Researcher: The target is a thioredoxin-like domain-containing protein from Actinomycetes: MIETSNQYSGQDHTGQKTVRVRASELIGRSWLNTGEKSLDLQALRGKIVILDFWTLCCINCLHVLDELRPLEEEFSDVLVTVGVHSPKFEHEADPVALAAAVDRYDIKHPVLDDPELTTWQAYTARAWPTLVVIDPEGYIMAHLSGEGHVQGLTSLVRELVAEHEEKGTLHRGDGPYVPRP

The starting antibody Fv, numbered sequentially along each chain, is: VH: EVQLVESGGGLVQPGGSLRLSCAASGFTFSDYMMNWVRQAPGKGLEWVGEIGSKSNRYTTHYAESVKGRFTISRDDSKNSLYLQMNSLKTEDTAVYYCARLQDFAIIGRDYEPGMDPWGQGTTVTVSS VL: DIVMTQTPLSLSVTPGQPASISCKSSQSKQHVLADFFLNWVLQKPGQSPQRLIYEASRRDSGVPDRFSGSGSGTDFTLKISRVEAEDVGVYYCMQLLETTTFGQGTKLEIK

The predicted pose of the binder on its target:
Amino acid sequence: MIETSNQYSGQDHTGQKTVRVRASELIGRSWLNTGEKSLDLQALRGKIVILDFWTLCCINCLHVLDELRPLEEEFSDVLVTVGVHSPKFEHEADPVALAAAVDRYDIKHPVLDDPELTTWQAYTARAWPTLVVIDPEGYIMAHLSGEGHVQGLTSLVRELVAEHEEKGTLHRGDGPYVPRP
Amino acid sequence: EVQLVESGGGLVQPGGSLRLSCAASGFTFSDYMMNWVRQAPGKGLEWVGEIGSKSNRYTTHYAESVKGRFTISRDDSKNSLYLQMNSLKTEDTAVYYCARLQDFAIIGRDYEPGMDPWGQGTTVTVSS
Amino acid sequence: DIVMTQTPLSLSVTPGQPASISCKSSQSKQHVLADFFLNWVLQKPGQSPQRLIYEASRRDSGVPDRFSGSGSGTDFTLKISRVEAEDVGVYYCMQLLETTTFGQGTKLEIK
């Protein structure tokens, strides 16, 4: 018998309602590592999405890129990482510099070029790096600043996979973009 | 138990300097942003500034009213937060609180964004 | 800077009666997580501030269920369904969106 009063979405372990926040659209100048396609949240529906707000001169941001690689590999069929390049200094807003950094750091996931900080502001990023997790239904599940969160992120991703597989909202398979070789 | 204890308050003349300390215990101090908040007599709370964690490279930000005069620093090896106050004005008279900032969260989990805990405060009086 | 405007600045309430405090943000930018980073803080007489509500509507540990937070975006409300003597103090809303800012405070007193 299925419990009809059990609505775990929208409540936490204390019985208090959680706020479900709809993800804001990903807005920026251009996309890298997407096979010349723009991505949007509709194309990402069914995937767990990690937004990685970074800038090319940020050492802690580069540590996070490396921290995320094992997670991206383990969950490659259900997880999409999107780097949101969010310049701290004017010279970091140069699209040639960004493309060189993406190549230099061997970033293979999609990168949104956000030189006006539009997506940065919409997601309330305050510091480099900032990570945001979006569930397969397009709701924000985490907002984390700084490095060192990969253990907590891995646990959250496993929970989201289990939950959204049960709900039928998880889409396993290749992403909606052409991966960088 | 998570605790913050401020010290170093006192009476100082305008134009003078004073250094406040905040001793932290019961949590991994290096993981958290830290804040100074002040309260002038009979007035509300006013944010003074923040210092980021080690993972945020100890980046500081200040309220406009104190920028250029106050410096926030920390020593993670001593679990201590500091506020160096220079060129003090009578308007700087207040109780000064330190507060831990938890600005990271996994929504709907044990992470609770906001300032918690707060210290008990230390009083700074700037008077001629 | 984001300005948080509280109304009223003072309340005098008969025990057992409800109280309601409004907090409005001056933000004009899109911040989808405004609710997430909205706190209510209580400073009881002679005490340091303490967090009461986080994520706009979630009570901190030990906070009675007569306290409720609501609202979204730029408009937030703290309600006390039945005021008790222990609820006296100054209530502040606080946002963490860009830098930290506090409302002016609302002093709650018992008639």

Modeller: All structures and binding outcomes here are computed rather than measured.

Researcher: Heavy I107 touches target I140 and M141, pairing backbones with the latter, while light H31 hydrogen-bonds to target Q121's backbone. How does heavy I107L with light H31L fare against the start?

Modeller: It is predicted to fare much worse, so the start remains the parent sequence. No reliable pose emerges, and neither substitution can be blamed alone.

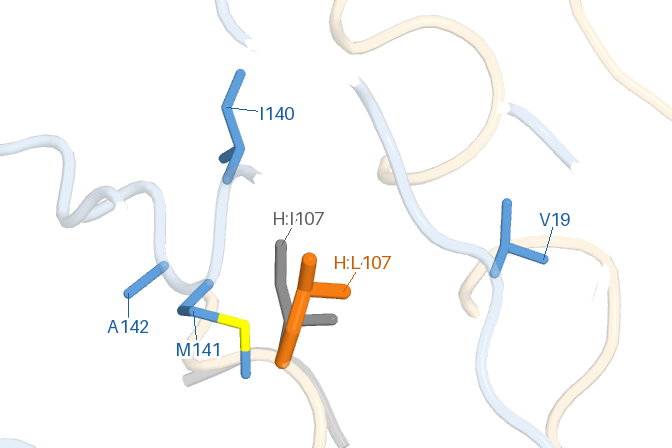
Heavy I107L, old side chain gray and new orange, near target I140 and M141 in blue. Each close-up shows one of several predicted models, with close polar atoms joined by dashes; the text follows the consensus of the predictions, so the two can differ.

Researcher: What is the expected outcome of heavy I107P alone, at that same backbone pairing?

Modeller: Binding is likely greatly impaired. The pose is again uncertain, but proline lacks an amide hydrogen and probably disrupts pairing with the target strand.

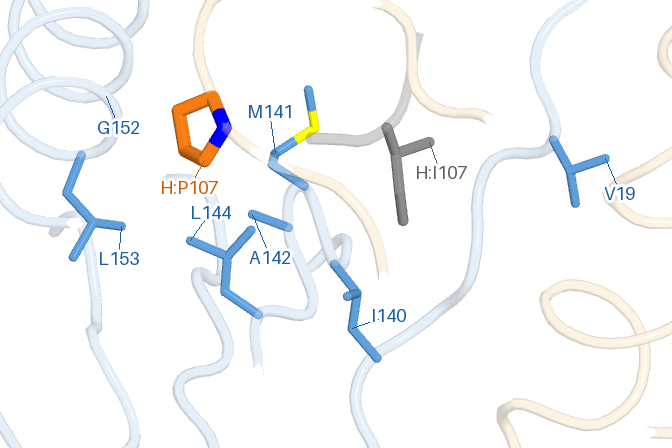
Heavy I107P, laid onto the parent's pose, near target I140 and M141.

Researcher: Heavy A105 pairs backbones with target H143, and heavy D110 hydrogen-bonds to target H13. Would heavy A105F with D110G be preferred?

Modeller: Yes, it is predicted to bind far better and becomes the parent sequence. The phenylalanine keeps the pairing and lies against target I140, A142 and H143, while the glycine only grazes target H13. Heavy I106 gains packing, and heavy D103 a salt bridge to target R126. Burying the ring may help, though both substitutions arrive together.

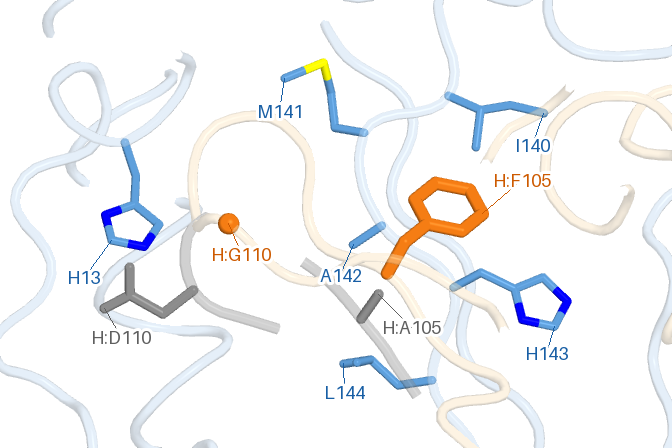
Heavy A105F and D110G near target H13, I140, A142 and H143.

Researcher: Heavy I107 now touches target T18 and M141. Should I prioritize heavy I107P in this background?

Modeller: No, predicted binding falls sharply. Proline still touches target M141 but loses the backbone hydrogen bond, suggesting that the strand pairing matters.

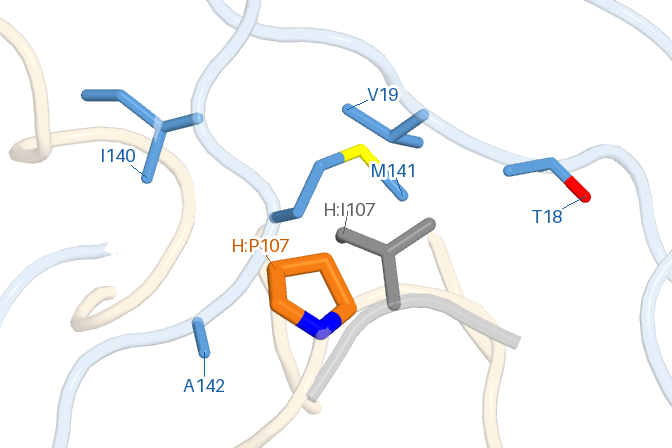
Heavy I107P near target T18 and M141.

Researcher: Heavy R109 hydrogen-bonds to target S155 and forms a salt bridge with target E159; light E98 skims target Q121 and R126. Would heavy R109P with light E98L bind any differently?

Modeller: Yes, much more weakly, as modelled. Proline trades both interactions for contact with target T18, and the leucine's backbone bonds to target R126. Losing the charge pair plausibly hurts, but its effect is not isolated.

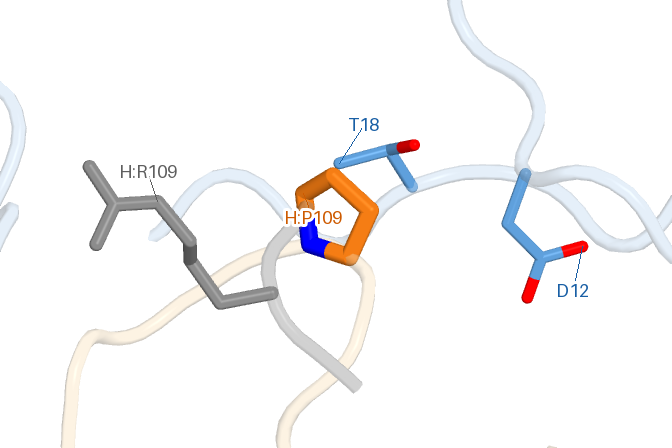
Heavy R109P near target D12 and T18, with the parent laid onto the new pose.

Researcher: Light L33 nestles among target V21, Y123, T124, I140 and H143. Will light L33W engage the target more strongly?

Modeller: No, less strongly, by prediction. Tryptophan bonds to target Y123's backbone but loses packing against that residue and target T124. The site probably suits the smaller leucine.

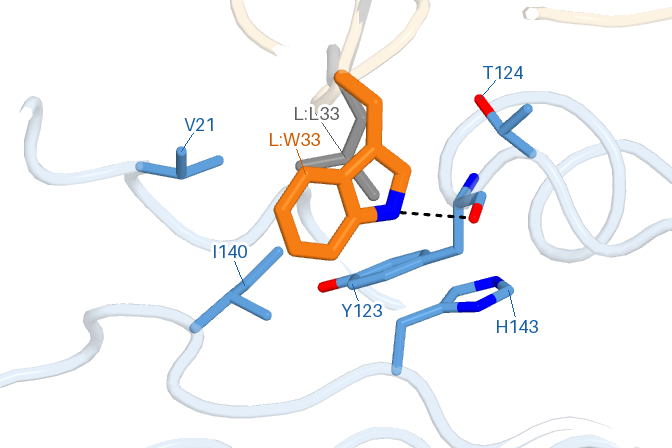
Light L33W among target V21, Y123, T124, I140 and H143.

Researcher: Heavy F105 covers target I140, A142 and H143. How does heavy F105R fare against the parent sequence?

Modeller: Far worse in the predictions. The backbone pairing survives, but the side-chain packing disappears. A flexible, charged group seems a poor replacement for the ring on this largely nonpolar patch.

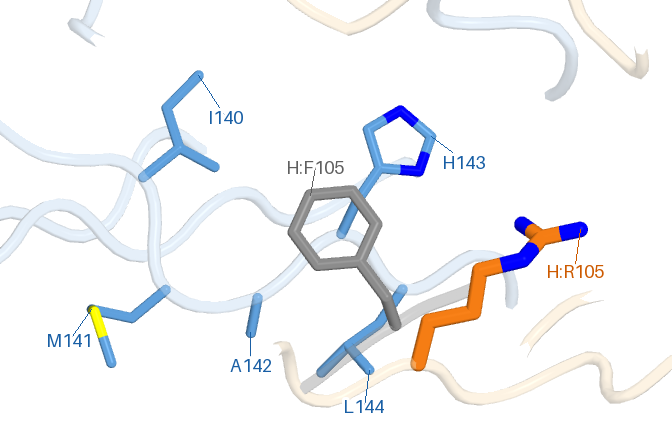
Heavy F105R near target I140, A142 and H143.

Researcher: Heavy G110 hardly reaches target H13. What should I expect from the reversion, heavy G110D?

Modeller: Likely comparable binding, so glycine stays. Aspartate touches and hydrogen-bonds to target H13 without evident benefit. That points to heavy A105F as the source of the earlier gain.

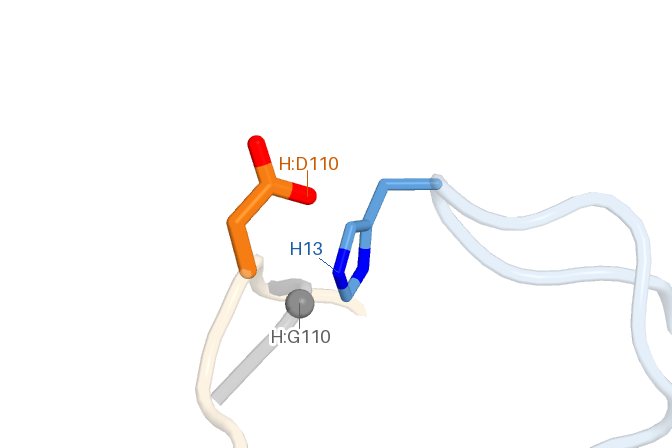
Heavy G110D beside target H13.

Researcher: Heavy I106 rests against target A142, L144 and L156, and light R59's backbone bonds to target Q16. Would heavy I106S with light R59D be preferred?

Modeller: No, the parent sequence is predicted to bind far better. Both new residues make only marginal contact. Serine probably leaves the hydrophobic patch uncovered, although the light-chain charge reversal may contribute.

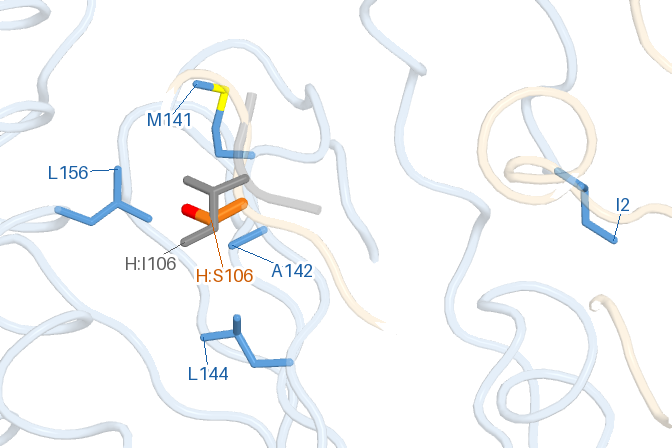
Heavy I106S near target A142, L144 and L156.

Researcher: Should I prioritize heavy F105K, replacing the ring over target I140, A142 and H143?

Modeller: No, computed binding drops steeply. Like arginine, lysine retains only the backbone bond to target H143, again suggesting that the ring's packing matters.

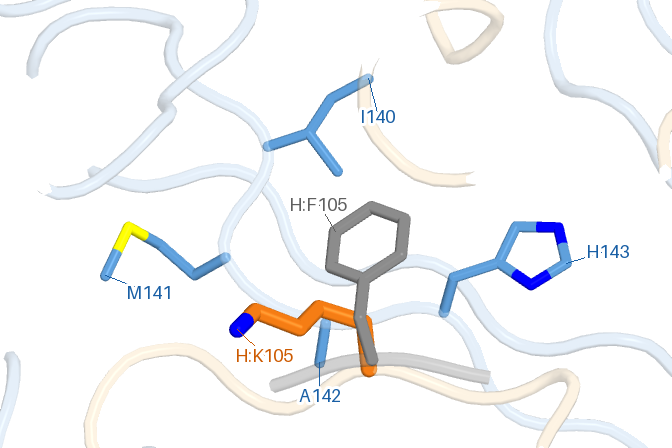
Heavy F105K near target I140, A142 and H143.

Researcher: Light V32 touches target S24 and pairs backbones with target A122. Would light V32P change binding?

Modeller: Yes, it is expected to bind much more weakly. Proline only brushes those residues and loses the hydrogen bond, probably because its ring caps the backbone nitrogen and constrains the loop.

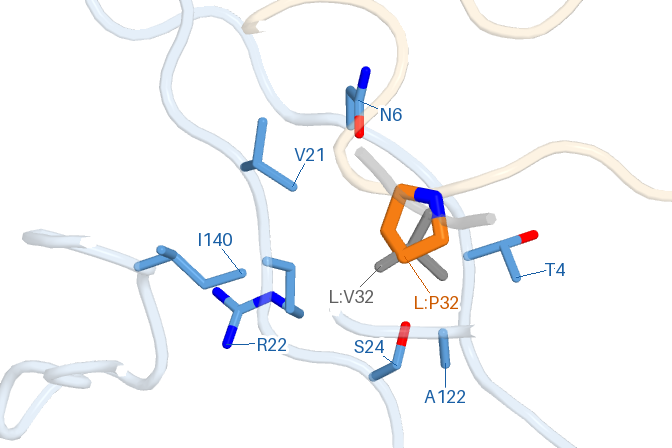
Light V32P near target V21, S24 and A122.

Researcher: Heavy M33 has no consistent target contact. Will heavy M33W engage more strongly?

Modeller: Yes, it is predicted to, and this variant becomes the parent sequence. Tryptophan reaches target A127, and heavy D103 gains a hydrogen bond to target S145. The broad ring probably fills unused space.

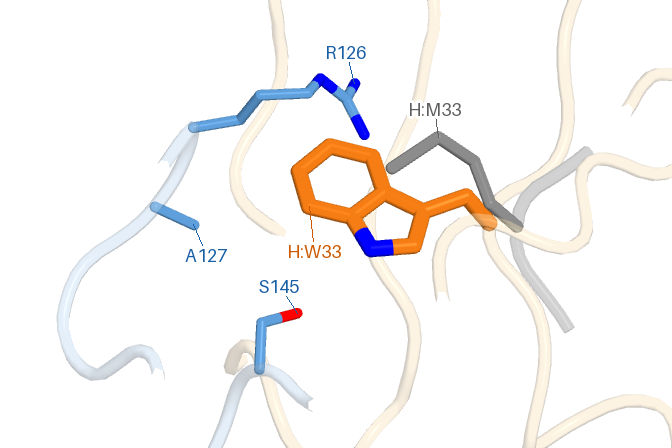
Heavy M33W near target R126, A127 and S145.

Researcher: Heavy F104 leans on target L144. How does heavy F104S fare?

Modeller: It is predicted to fare better and is carried forward. Serine keeps that contact and hydrogen-bonds to target S145's backbone, which may favor a small polar group here. Other contacts shift too, with heavy R57 losing its salt bridge to target E147.

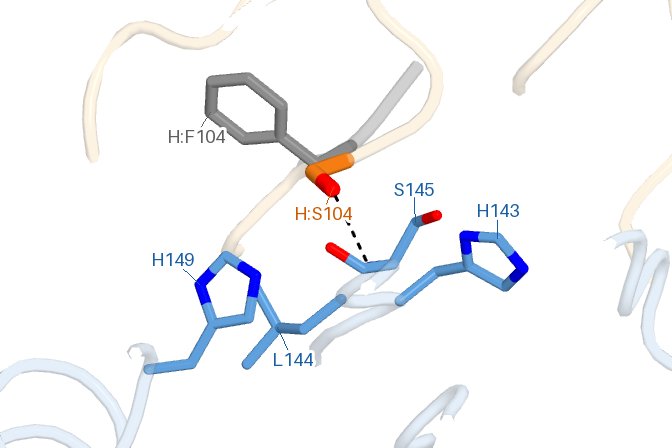
Heavy F104S near target L144 and S145.

Researcher: Light V32 now touches target A23, S24 and Y123, still pairing with target A122. What is the expected outcome of light V32L?

Modeller: Likely comparable to the parent sequence, so valine stays. Leucine preserves the pairing and contacts target S24, A122 and Y123. Either aliphatic side chain seems acceptable.

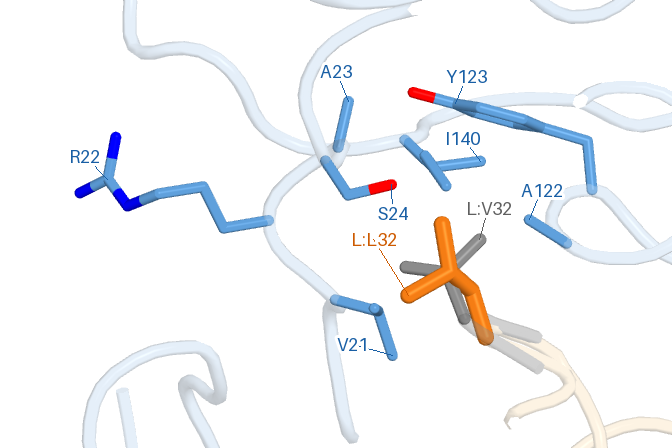
Light V32L near target S24, A122 and Y123.

Researcher: Heavy F105 now contacts target A142 and H143, and light L96 touches target R126. Would heavy F105I with light L96V be preferred?

Modeller: No, the parent sequence is expected to bind better. Valine keeps its contact, while isoleucine holds target H143 but loses A142. Reduced strand coverage may be responsible, though the substitutions are not separated.

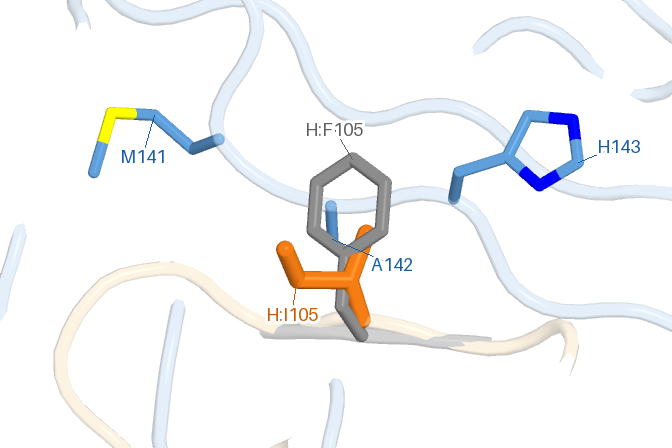
Heavy F105I near target A142 and H143.

Researcher: Heavy W33 lies against target R126 and A127, and light E55 grazes target V19. Should I prioritize heavy W33E with light E55T?

Modeller: No, predicted binding falls greatly. The new glutamate forms a salt bridge with target R126, and threonine makes no lasting contact. The charge pair may not repay the ring's lost packing, but either substitution could contribute.

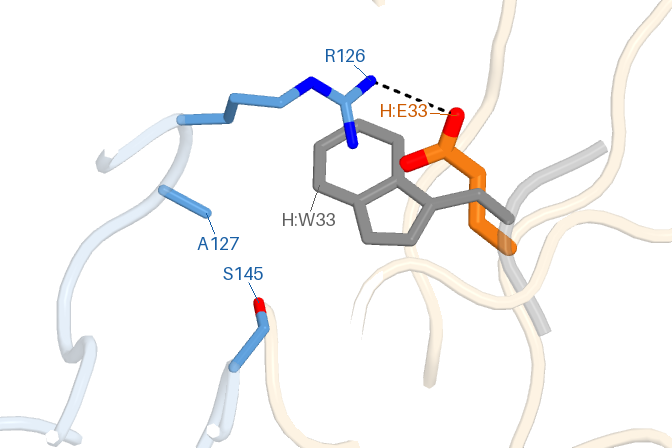
Heavy W33E near target R126 and A127.

Researcher: Which variant ranks best overall?

Modeller: The one carrying heavy M33W, F104S, A105F and D110G, predicted to bind far better than the start: VH: EVQLVESGGGLVQPGGSLRLSCAASGFTFSDYWMNWVRQAPGKGLEWVGEIGSKSNRYTTHYAESVKGRFTISRDDSKNSLYLQMNSLKTEDTAVYYCARLQDSFIIGRGYEPGMDPWGQGTTVTVSS VL: DIVMTQTPLSLSVTPGQPASISCKSSQSKQHVLADFFLNWVLQKPGQSPQRLIYEASRRDSGVPDRFSGSGSGTDFTLKISRVEAEDVGVYYCMQLLETTTFGQGTKLEIK

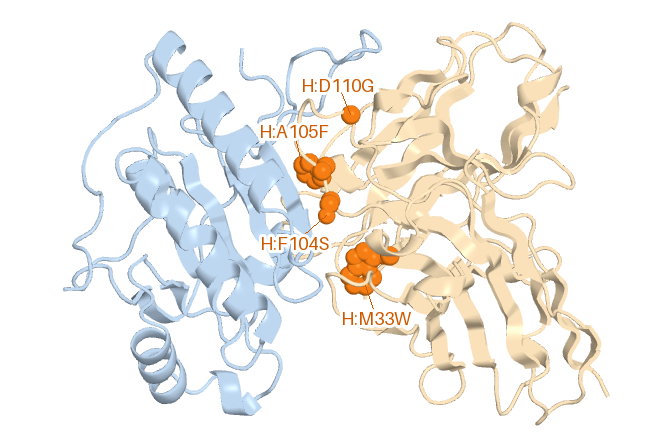
The final complex, target pale blue and binder pale orange, with side chains that differ from the start as orange spheres.

Researcher: What does this target want from a binder?

Modeller: The predictions favor a heavy CDR3 loop paired with the target strand from M141 to S145. On the heavy chain, that means small, polar S104, aromatic F105, hydrophobic I106 and an intact backbone bond at I107, while position 110 accepts glycine or aspartate. Heavy R109 supplies a positive charge opposite target E159, and target R126 is met by the ring of heavy W33 and the acidic heavy E50 and D103. On the light chain, they favor valine or leucine at 32 and leucine over tryptophan at 33.

They argue against proline at heavy 107 or light 32 and positive charge at heavy 105. Less certainly, because the evidence comes from paired substitutions, they also discourage giving up heavy W33, I106 or R109.